The target is a transcriptional regulator from Sutterellaceae; the sequence shown may be only one of its domains.
Target sequence: MNETAKSFFRSLTAEEKDAVAAKCGINRRYLNNLIYGDKRHPGVKLAAKIERATSCRITREQLRPDVDWKLLSGIL
Starting nanobody, the first baseline: EVQLVESGGGQVETGGSLRLSCQASGSFFDILAVAWFRQRPGKEREFVATILMALGLTTYGSSVKGRFTISRDNAKSTVYLQMNSLKPEDTAVYYCYAILDRSVSWGQGTQVTVSS

The two are predicted to dock like this:
């Protein structure tokens, strides 16, 4: 994920992070690894779930800037 | 992850045809989408064609629609770009691109040169 997405997550309370993890069907430890880890990034399917869970406050493009998301339109 | 190797580039006269190949090594059946991009001299990389692997749905850039066809051969782990009615404007380095859930891959590129 890019620095904008990391900065957003680091501004959340613990309760808000728990809510995002729950909405995405992941545990809080895994979410923390995505935020604070050096080499971790969400898969494209999880990135789409995080975008929805944050009401587009973080976009899938910010979570996976390496992916050309236009190519995946209609399958996520 | 996958590694992608393009081949089939070369020089051809206006009106000619070429077929590019993008061979994948590794997790071919995990690929969600394969696309071809091209970069003309001094220009940004631009979209050419894509295939969504699960459904076989294809989409083309407007400048190549009707002339180029993207296809796949699952047994050979290969995606093709058939290029017909080639024009000098099609001269570019052509790149294969694949999206998996956790990774993307680019090929090294193959040069296509269309002479007048």
């Amino acid at each position: 994920m890019n620095e904008t997405a990391k900065s957003f997550f680091r501004s959340l309370t613990a309760e808000e992070k728990d809510a995002v993890a729950a909405k995405c069907g992941i545990n809080r430890r895994y979410l923390n690894n995505l935020i604070y880890g050096d080499k971790r990034h969400p898969g494209v399917k999880l990135a789409a779930k995080i975008e929805r869970a944050t009401s587009c406050r973080i976009t899938r493009e910010q979570l996976r800037p390496d992916v050309d998301w236009k190519l995946l339109s209609g399958i996520l | 992850e996958v590694q992608l190797v393009e081949s089939g580039g070369g020089q051809v006269e206006t009106g000619g045809s070429l077929r590019l190949s993008c061979q994948a090594s590794g997790s071919f059946f995990d690929i969600l989408a394969v696309a071809w991009f091209r970069q003309r001299p001094g220009k940004e990389r631009e979209f050419v064609a894509t295939i969504l692997m699960a459904l076989g749905l294809t989409t083309y850039g407007s400048s190549v629609k009707g002339r180029f066809t993207i296809s796949r051969d699952n047994a050979k782990s290969t995606v093709y770009l058939q290029m017909n009615s080639l024009k000098p404007e099609d001269t570019a380095v052509y790149y294969c691109y694949a999206i998996l859930d956790r990774s993307v891959s680019w090929g090294q590129g193959t040069q296509v040169t269309v002479s007048s």
Residues are numbered sequentially along each chain. Nothing here was measured: the structures are modelled, and every effect on binding is a computed judgement drawn from how a structure prediction model rated the interface.

Could R102K and S103T, neighboring changes in the binder's CDR3, boost its affinity for the target?
Result: No, predicted binding stays about level, and the baseline is unchanged. Arg102 of the binder uses its side chain to hydrogen-bond target Tyr30, and its backbone to hydrogen-bond target His41. Lys102 keeps only the backbone bond. Residue 103 has just a slight contact with target Arg64, as serine or as threonine. Lysine preserves the positive charge, which may help explain why losing the Tyr30 bond costs so little.

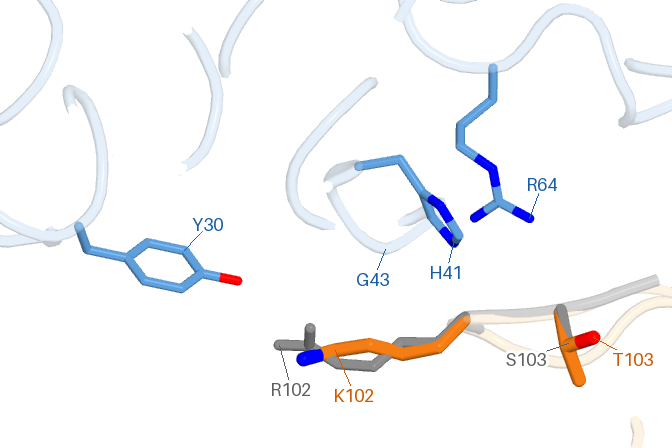
Close-up of R102K and S103T with target residues Tyr30, His41, Gly43 and Arg64; old side chains are gray, new ones orange and target residues blue. Only one of the repeated predictions is pictured each time, with dashes for its possible hydrogen bonds; the discussion ignores those that don't recur across predictions.

If Y97R and I99S were made together in CDR3, would binding to the target suffer?
Result: Yes, it is predicted to suffer badly, so the baseline stays. In the baseline, Tyr97's side chain hydrogen-bonds the backbone of target Asp66 and Asp68 and rests against Asp68 and Leu71. Ile99 is buried against Val67, Leu71 and Leu72. The mutant has no reliable modelled pose, so its own contacts can't be read. A likely reason is that a charged arginine and a small, polar serine suit this greasy patch poorly, though the pair doesn't show which change matters more.

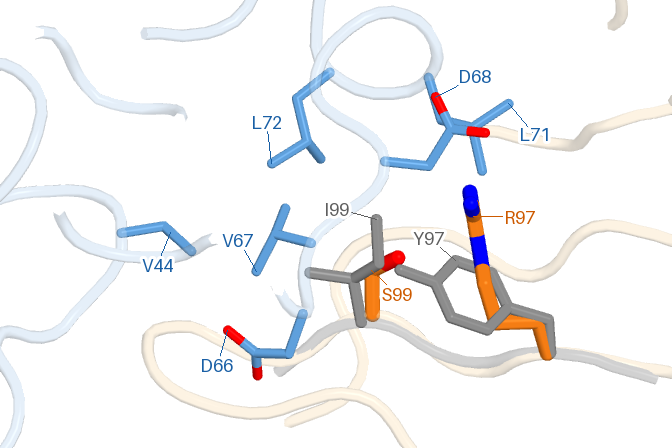
Close-up of Y97R and I99S, the mutant laid onto the earlier design's pose, with target residues Val44, Asp66, Val67, Asp68, Leu71 and Leu72.

Where does the mutant with T50V in CDR2 and D101T in CDR3 land relative to the baseline?
Result: Below it, by prediction, and the baseline is kept. Residue 50 sits against target Leu71 both before and after. Residue 101 changes more. Asp101's side chain hydrogen-bonds the backbone of target Val44 and Lys45, and Thr101 makes neither bond. It does keep the contact with Gly43, the backbone-to-backbone bond with Val44 and a backbone bond to Arg64. The lost side-chain bonds probably contribute to the drop, since threonine lacks aspartate's negative charge, but T50V was not tested apart.

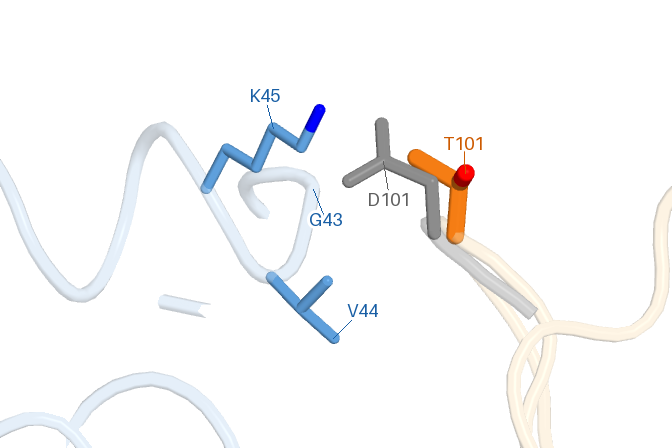
Close-up of D101T with target residues Gly43, Val44 and Lys45.

What is the expected binding outcome of Y97F and S103L, both in CDR3, relative to the baseline?
Result: Likely impaired, so the baseline carries on as it was. Phe97 still sits against target Leu71, but the hydrogen bonds to the backbone of Asp66 and Asp68 are gone, as is the packing against Asp68. That follows from the chemistry: phenylalanine is tyrosine without its hydroxyl. Leu103 makes the same slight contact with Arg64 that Ser103 did, and the binder's Val104 loses its contact with Asp66. The missing hydrogen bonds may account for some of the decline, but the two changes can't be separated.

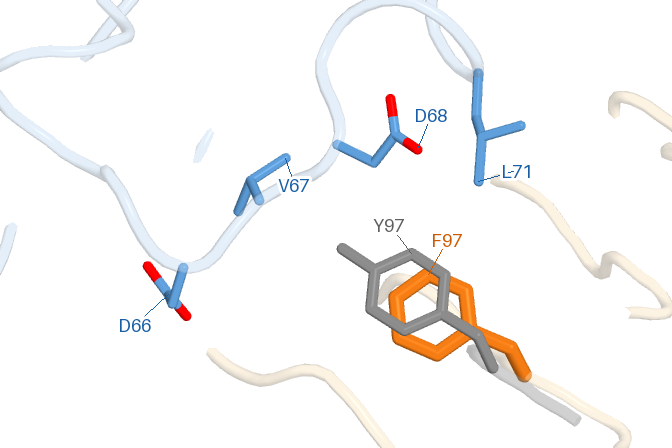
Close-up of Y97F with target residues Asp66, Val67, Asp68 and Leu71.

Suppose you are deciding whether to order the mutant with L100M and V104I, two more CDR3 changes. Does it bind better or worse than the baseline?
Result: Neither; it is predicted to be about the same, and the baseline does not move. Residue 100 only grazes target Val44, as leucine or as methionine. Ile104 still rests against Val67 but no longer against Asp66, and the binder's Tyr97 loses its bond to the Asp66 backbone. Both changes swap one hydrophobic side chain for another of broadly similar size, which fits a level result.

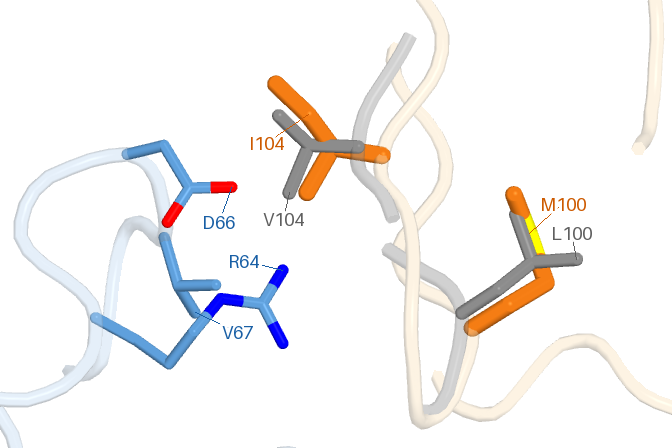
Close-up of V104I and L100M with target residues Arg64, Asp66 and Val67.

Could L100I and D101K, side by side in CDR3, strengthen the binder's hold on the target?
Result: No, they likely weaken it, and the baseline stands. Lys101 keeps the contact with target Gly43 and the backbone bonds to Val44 and Arg64, but the side-chain bonds that Asp101 made to the backbone of Val44 and Lys45 disappear. Ile100 makes only light contact, with Val44 and Arg64. The binder's Arg102 also loses its backbone bond to His41. A plausible factor is charge: D101K puts a positive side chain near the target's own Lys45.

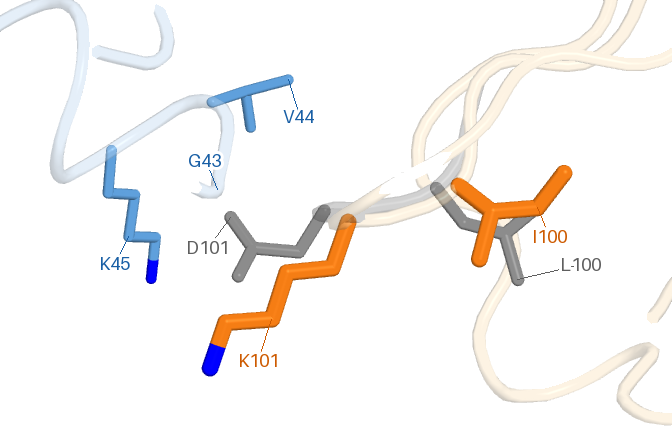
Close-up of D101K and L100I with target residues Gly43, Val44 and Lys45.

If L100Y and D101H were made in the same stretch of CDR3, would binding to the target suffer?
Result: Yes, the prediction is weaker binding, and the baseline is retained. His101 keeps the backbone bonds to target Val44 and Arg64 and now rests against Val44 and Lys45. In exchange, it gives up the contact with Gly43 and Asp101's side-chain bonds to the backbone of Val44 and Lys45. Tyr100 has only faint contact with Val44 and Arg64, while the binder's Leu32 newly reaches Val44. The added packing apparently doesn't make up for losing a negatively charged side chain that bonds here.

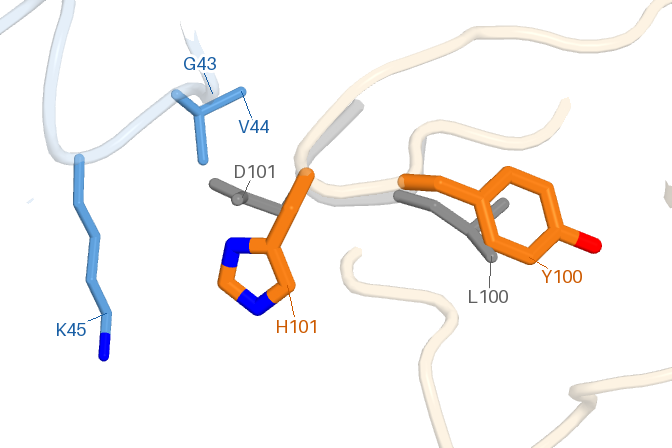
Close-up of D101H and L100Y with target residues Gly43, Val44 and Lys45.

Where does the mutant with F28Y in CDR1 and V104I in CDR3 land relative to the baseline?
Result: Above it, by prediction, so both changes are carried forward into a new baseline. The contacts don't explain why. Residue 28 has no steady contact with the target, as phenylalanine or as tyrosine. Ile104 sits against target Asp66 and Val67 just as Val104 did, and Tyr97 actually loses its bond to the Asp66 backbone. V104I was level when paired with L100M, but that doesn't prove F28Y is responsible, because neither change was tried alone.

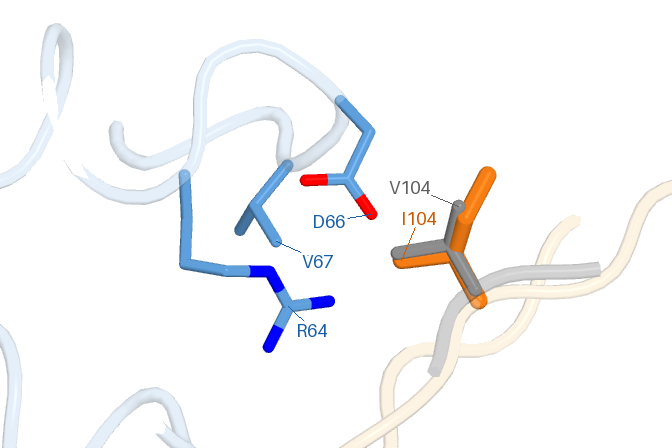
Close-up of V104I with target residues Arg64, Asp66 and Val67.

What is the expected binding outcome of L52N in CDR2 with D101F in CDR3, relative to the new baseline?
Result: Likely much impaired, and the baseline is kept. Asn52 still rests against target Ile75. Phe101 keeps the backbone pairing with Val44 and the contact with Lys45, but loses Asp101's side-chain bonds to the backbone of both residues, the backbone bond to Arg64 and the contact with Gly43. Elsewhere in the binder, Leu32 gains Leu72 and Tyr97 regains its Asp66 bond, while Phe37 loses Leu71. The bulky, nonpolar phenylalanine can't replace aspartate's hydrogen bonds, a probable part of the cost.

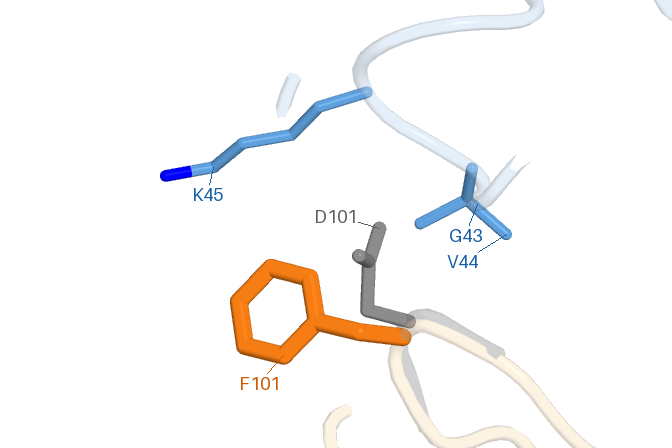
Close-up of D101F with target residues Gly43, Val44 and Lys45.

Suppose the next mutant to consider has L100V and S103I, on either side of Asp101 and Arg102 in CDR3. Does it bind better or worse than the baseline?
Result: Worse; binding is predicted to drop sharply, and the baseline remains. The contacts offer little explanation. Val100 touches target Val44 as lightly as Leu100 did, and Ile103 grazes Arg64 much as Ser103 did. The one recorded loss is the backbone hydrogen bond from the binder's Arg102 to His41, which seems too small to explain such a large fall.

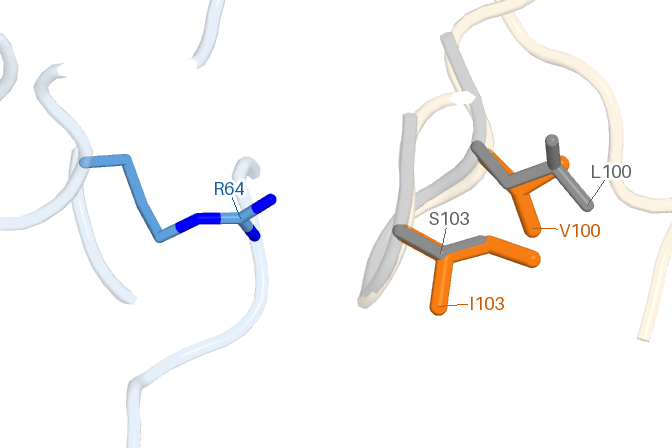
Close-up of L100V and S103I with target residue Arg64.

Could L55I and L57R, both in CDR2, raise the binder's affinity for the target?
Result: Yes, they likely improve binding, and both join the baseline. Neither leucine had a steady contact with the target. Arg57's side chain now hydrogen-bonds the backbone of target Ser73, and Ile55 lightly touches Ile75. The binder's Leu52 also gains a contact with Leu72, though Ile104 gives up Asp66. The new bond is a reasonable explanation, since arginine's polar side chain can form hydrogen bonds and leucine's can't, but L55I may contribute too.

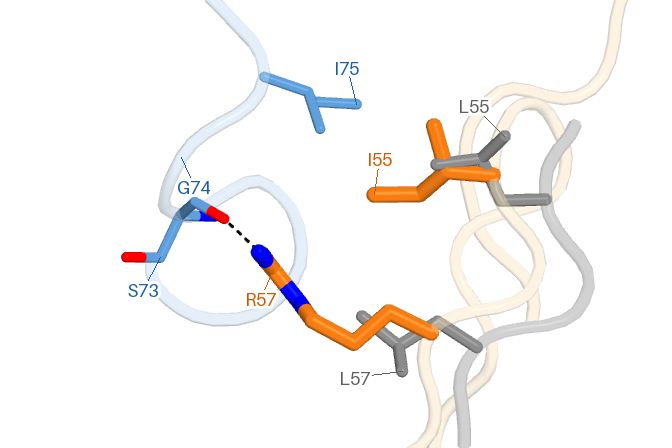
Close-up of L57R and L55I with target residues Ser73, Gly74 and Ile75.

If D101W and R102M were made together in CDR3, would binding to the target suffer?
Result: Yes, heavily, according to the prediction, and the baseline holds. Trp101 retains the backbone pairing with target Val44 and rests against Val44 and Lys45. Gone are Asp101's side-chain bonds to the backbone of those two residues, its backbone bond to Arg64 and its contact with Gly43. Met102 loses the side-chain bond to Tyr30, though it sits against Gly43 and makes a backbone bond to His41. Replacing two charged, hydrogen-bonding side chains with largely hydrophobic ones probably hurts, but the shares can't be divided.

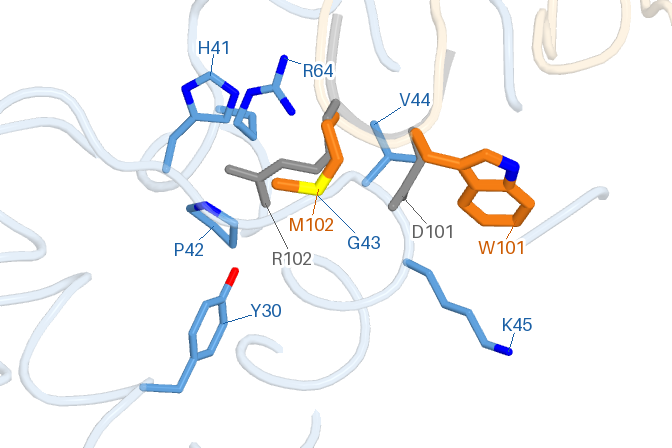
Close-up of D101W and R102M with target residues Tyr30, His41, Pro42, Gly43, Val44, Lys45 and Arg64.

Where does the mutant with Y97R and D101E, both in CDR3, land relative to the baseline?
Result: Far below it, by prediction, so the baseline stays put. Arg97 forms a salt bridge with target Asp68, replacing Tyr97's hydrogen bond to that residue's backbone and its contact with Leu71. Glu101 keeps all of Asp101's hydrogen bonds, but trades the contact with Gly43 for one with Val44. Around them, the binder's Ala35 loses Leu71, and Ile99 loses both Val67 and Leu71. Small gains by Leu32, Ile55 and Ile104 don't offset this. A charged arginine may fit poorly beside the hydrophobic patch.

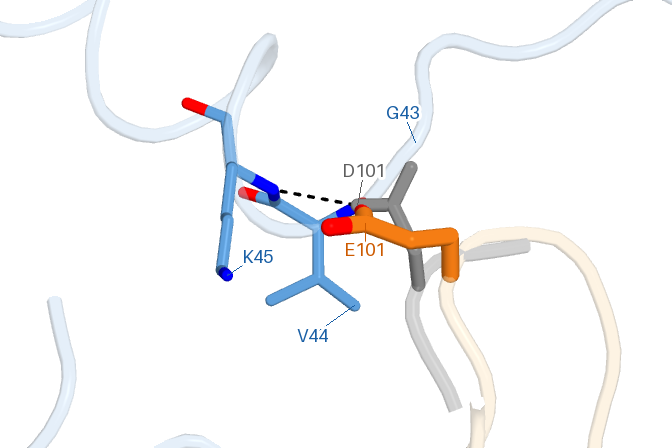
Close-up of D101E with target residues Gly43, Val44 and Lys45.

What is the expected binding outcome of R57L in CDR2 with D101R in CDR3, relative to the baseline?
Result: Likely far worse, leaving the baseline as it was. R57L restores the starting leucine and removes the bond to the backbone of target Ser73. Arg101 keeps its backbone bonds to Val44 and Arg64, but loses the side-chain bonds to the backbone of Val44 and Lys45 and the contacts with Gly43 and Lys45. Tyr97 regains a bond to Asp66, which is not enough to compensate. Reversing the charge at 101, close to Lys45, is a likely contributor alongside the loss at 57.

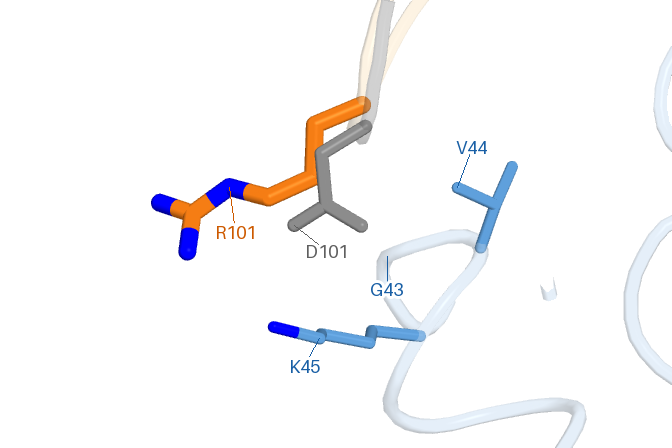
Close-up of D101R with target residues Gly43, Val44 and Lys45.

Suppose the choice is whether to order the mutant with L32G in CDR1 and T50R in CDR2. Does it bind better or worse than the baseline?
Result: Worse; a steep drop is predicted, and the baseline is not replaced. Leu32 lightly touches target Val44, Lys45, Leu72 and Ile75, and Thr50 rests against Leu71. The model doesn't settle on a trustworthy placement for the mutant, so no new contacts can be described. Glycine removes a hydrophobic side chain, and arginine brings a long, charged one up to Leu71; either could plausibly do harm.

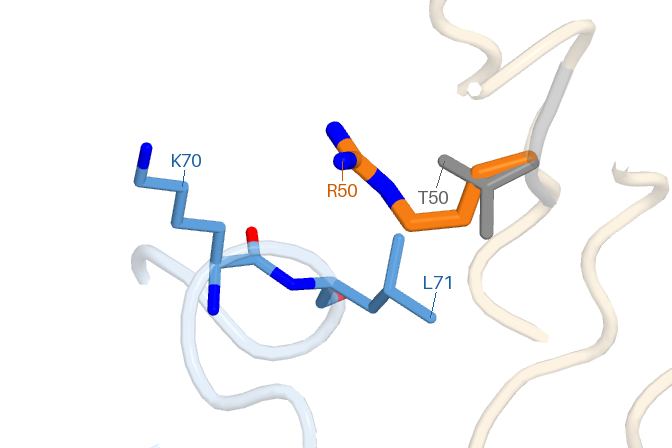
Close-up of T50R, the mutant laid onto the earlier design's pose, with target residues Lys70 and Leu71.

Could L52I in CDR2 and Y97H in CDR3 improve the binder's grip on the target?
Result: Yes, binding is predicted to improve, and both changes enter the baseline. The contacts don't show why. Ile52 keeps target Ile75 but loses Leu72. His97 only skims Leu71, without Tyr97's bond to the Asp68 backbone or its packing against Asp68. The one gain is that the binder's Ile104 rests against Asp66 again. So the tyrosine's hydrogen bond is not indispensable in this setting, and the credit can't be assigned to either change.

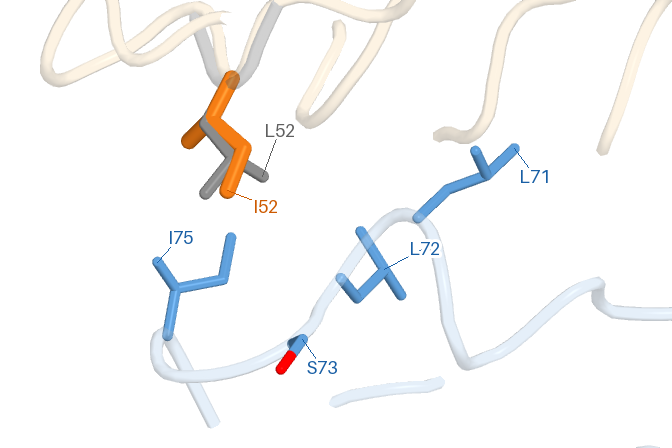
Close-up of L52I with target residues Leu71, Leu72, Ser73 and Ile75.

If I99L and D101I were made in CDR3, would binding to the target suffer?
Result: Yes, severely, by prediction, and the baseline is left intact. Ile99 sits against target Val67, Leu71 and Leu72, while Asp101 makes its full set of bonds to Val44, Lys45 and Arg64. The mutant's pose is too uncertain to read. Leucine is still hydrophobic, whereas isoleucine at 101 can't form aspartate's side-chain hydrogen bonds, so D101I is the easier change to suspect, though not a proven cause.

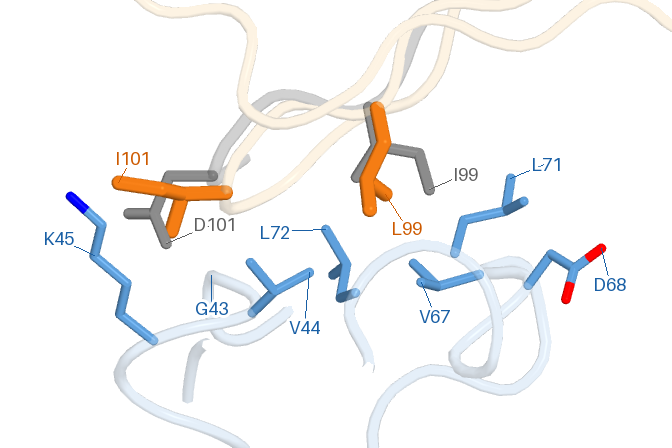
Close-up of D101I and I99L, the mutant laid onto the earlier design's pose, with target residues Gly43, Val44, Lys45, Val67, Asp68, Leu71 and Leu72.

Which design finishes best? It is the baseline carrying F28Y, L52I, L55I, L57R, Y97H and V104I, predicted to bind far better than the starting nanobody.
Final nanobody: EVQLVESGGGQVETGGSLRLSCQASGSYFDILAVAWFRQRPGKEREFVATIIMAIGRTTYGSSVKGRFTISRDNAKSTVYLQMNSLKPEDTAVYYCHAILDRSISWGQGTQVTVSS

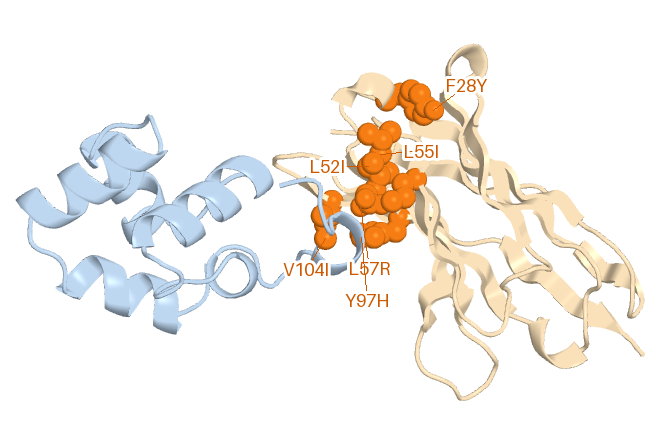
The whole final complex, target pale blue and binder pale orange, with the side chains that differ from the start as orange spheres.

So what does this target want from a binder? The predictions favor aspartate at 101, where a short, negatively charged side chain bonds the backbone of target Val44 and Lys45. Threonine, lysine, histidine, phenylalanine, tryptophan, glutamate, arginine and isoleucine all came in weaker mutants, though always with a second change. They also favor a hydrophobic surface around target Leu71, formed by the binder's Ala35, Phe37, Phe47, Thr50 and Ile99; arginine at 50 and serine at 99 are best avoided. Arginine at 57 looks useful for its bond to Ser73, and isoleucine suits 52 and 104, near Ile75 and Asp66. At 97, histidine is favored in the final setting, while arginine appeared only in much weaker mutants. At 102, lysine was tolerated, but methionine came with a large loss. Positions 100 and 103 touch little, yet aren't free: methionine at 100 and threonine at 103 were level, while bulkier or branched hydrophobic choices appeared only in weaker pairs. Because every mutant combined two changes, these are preferences to test singly, not settled rules.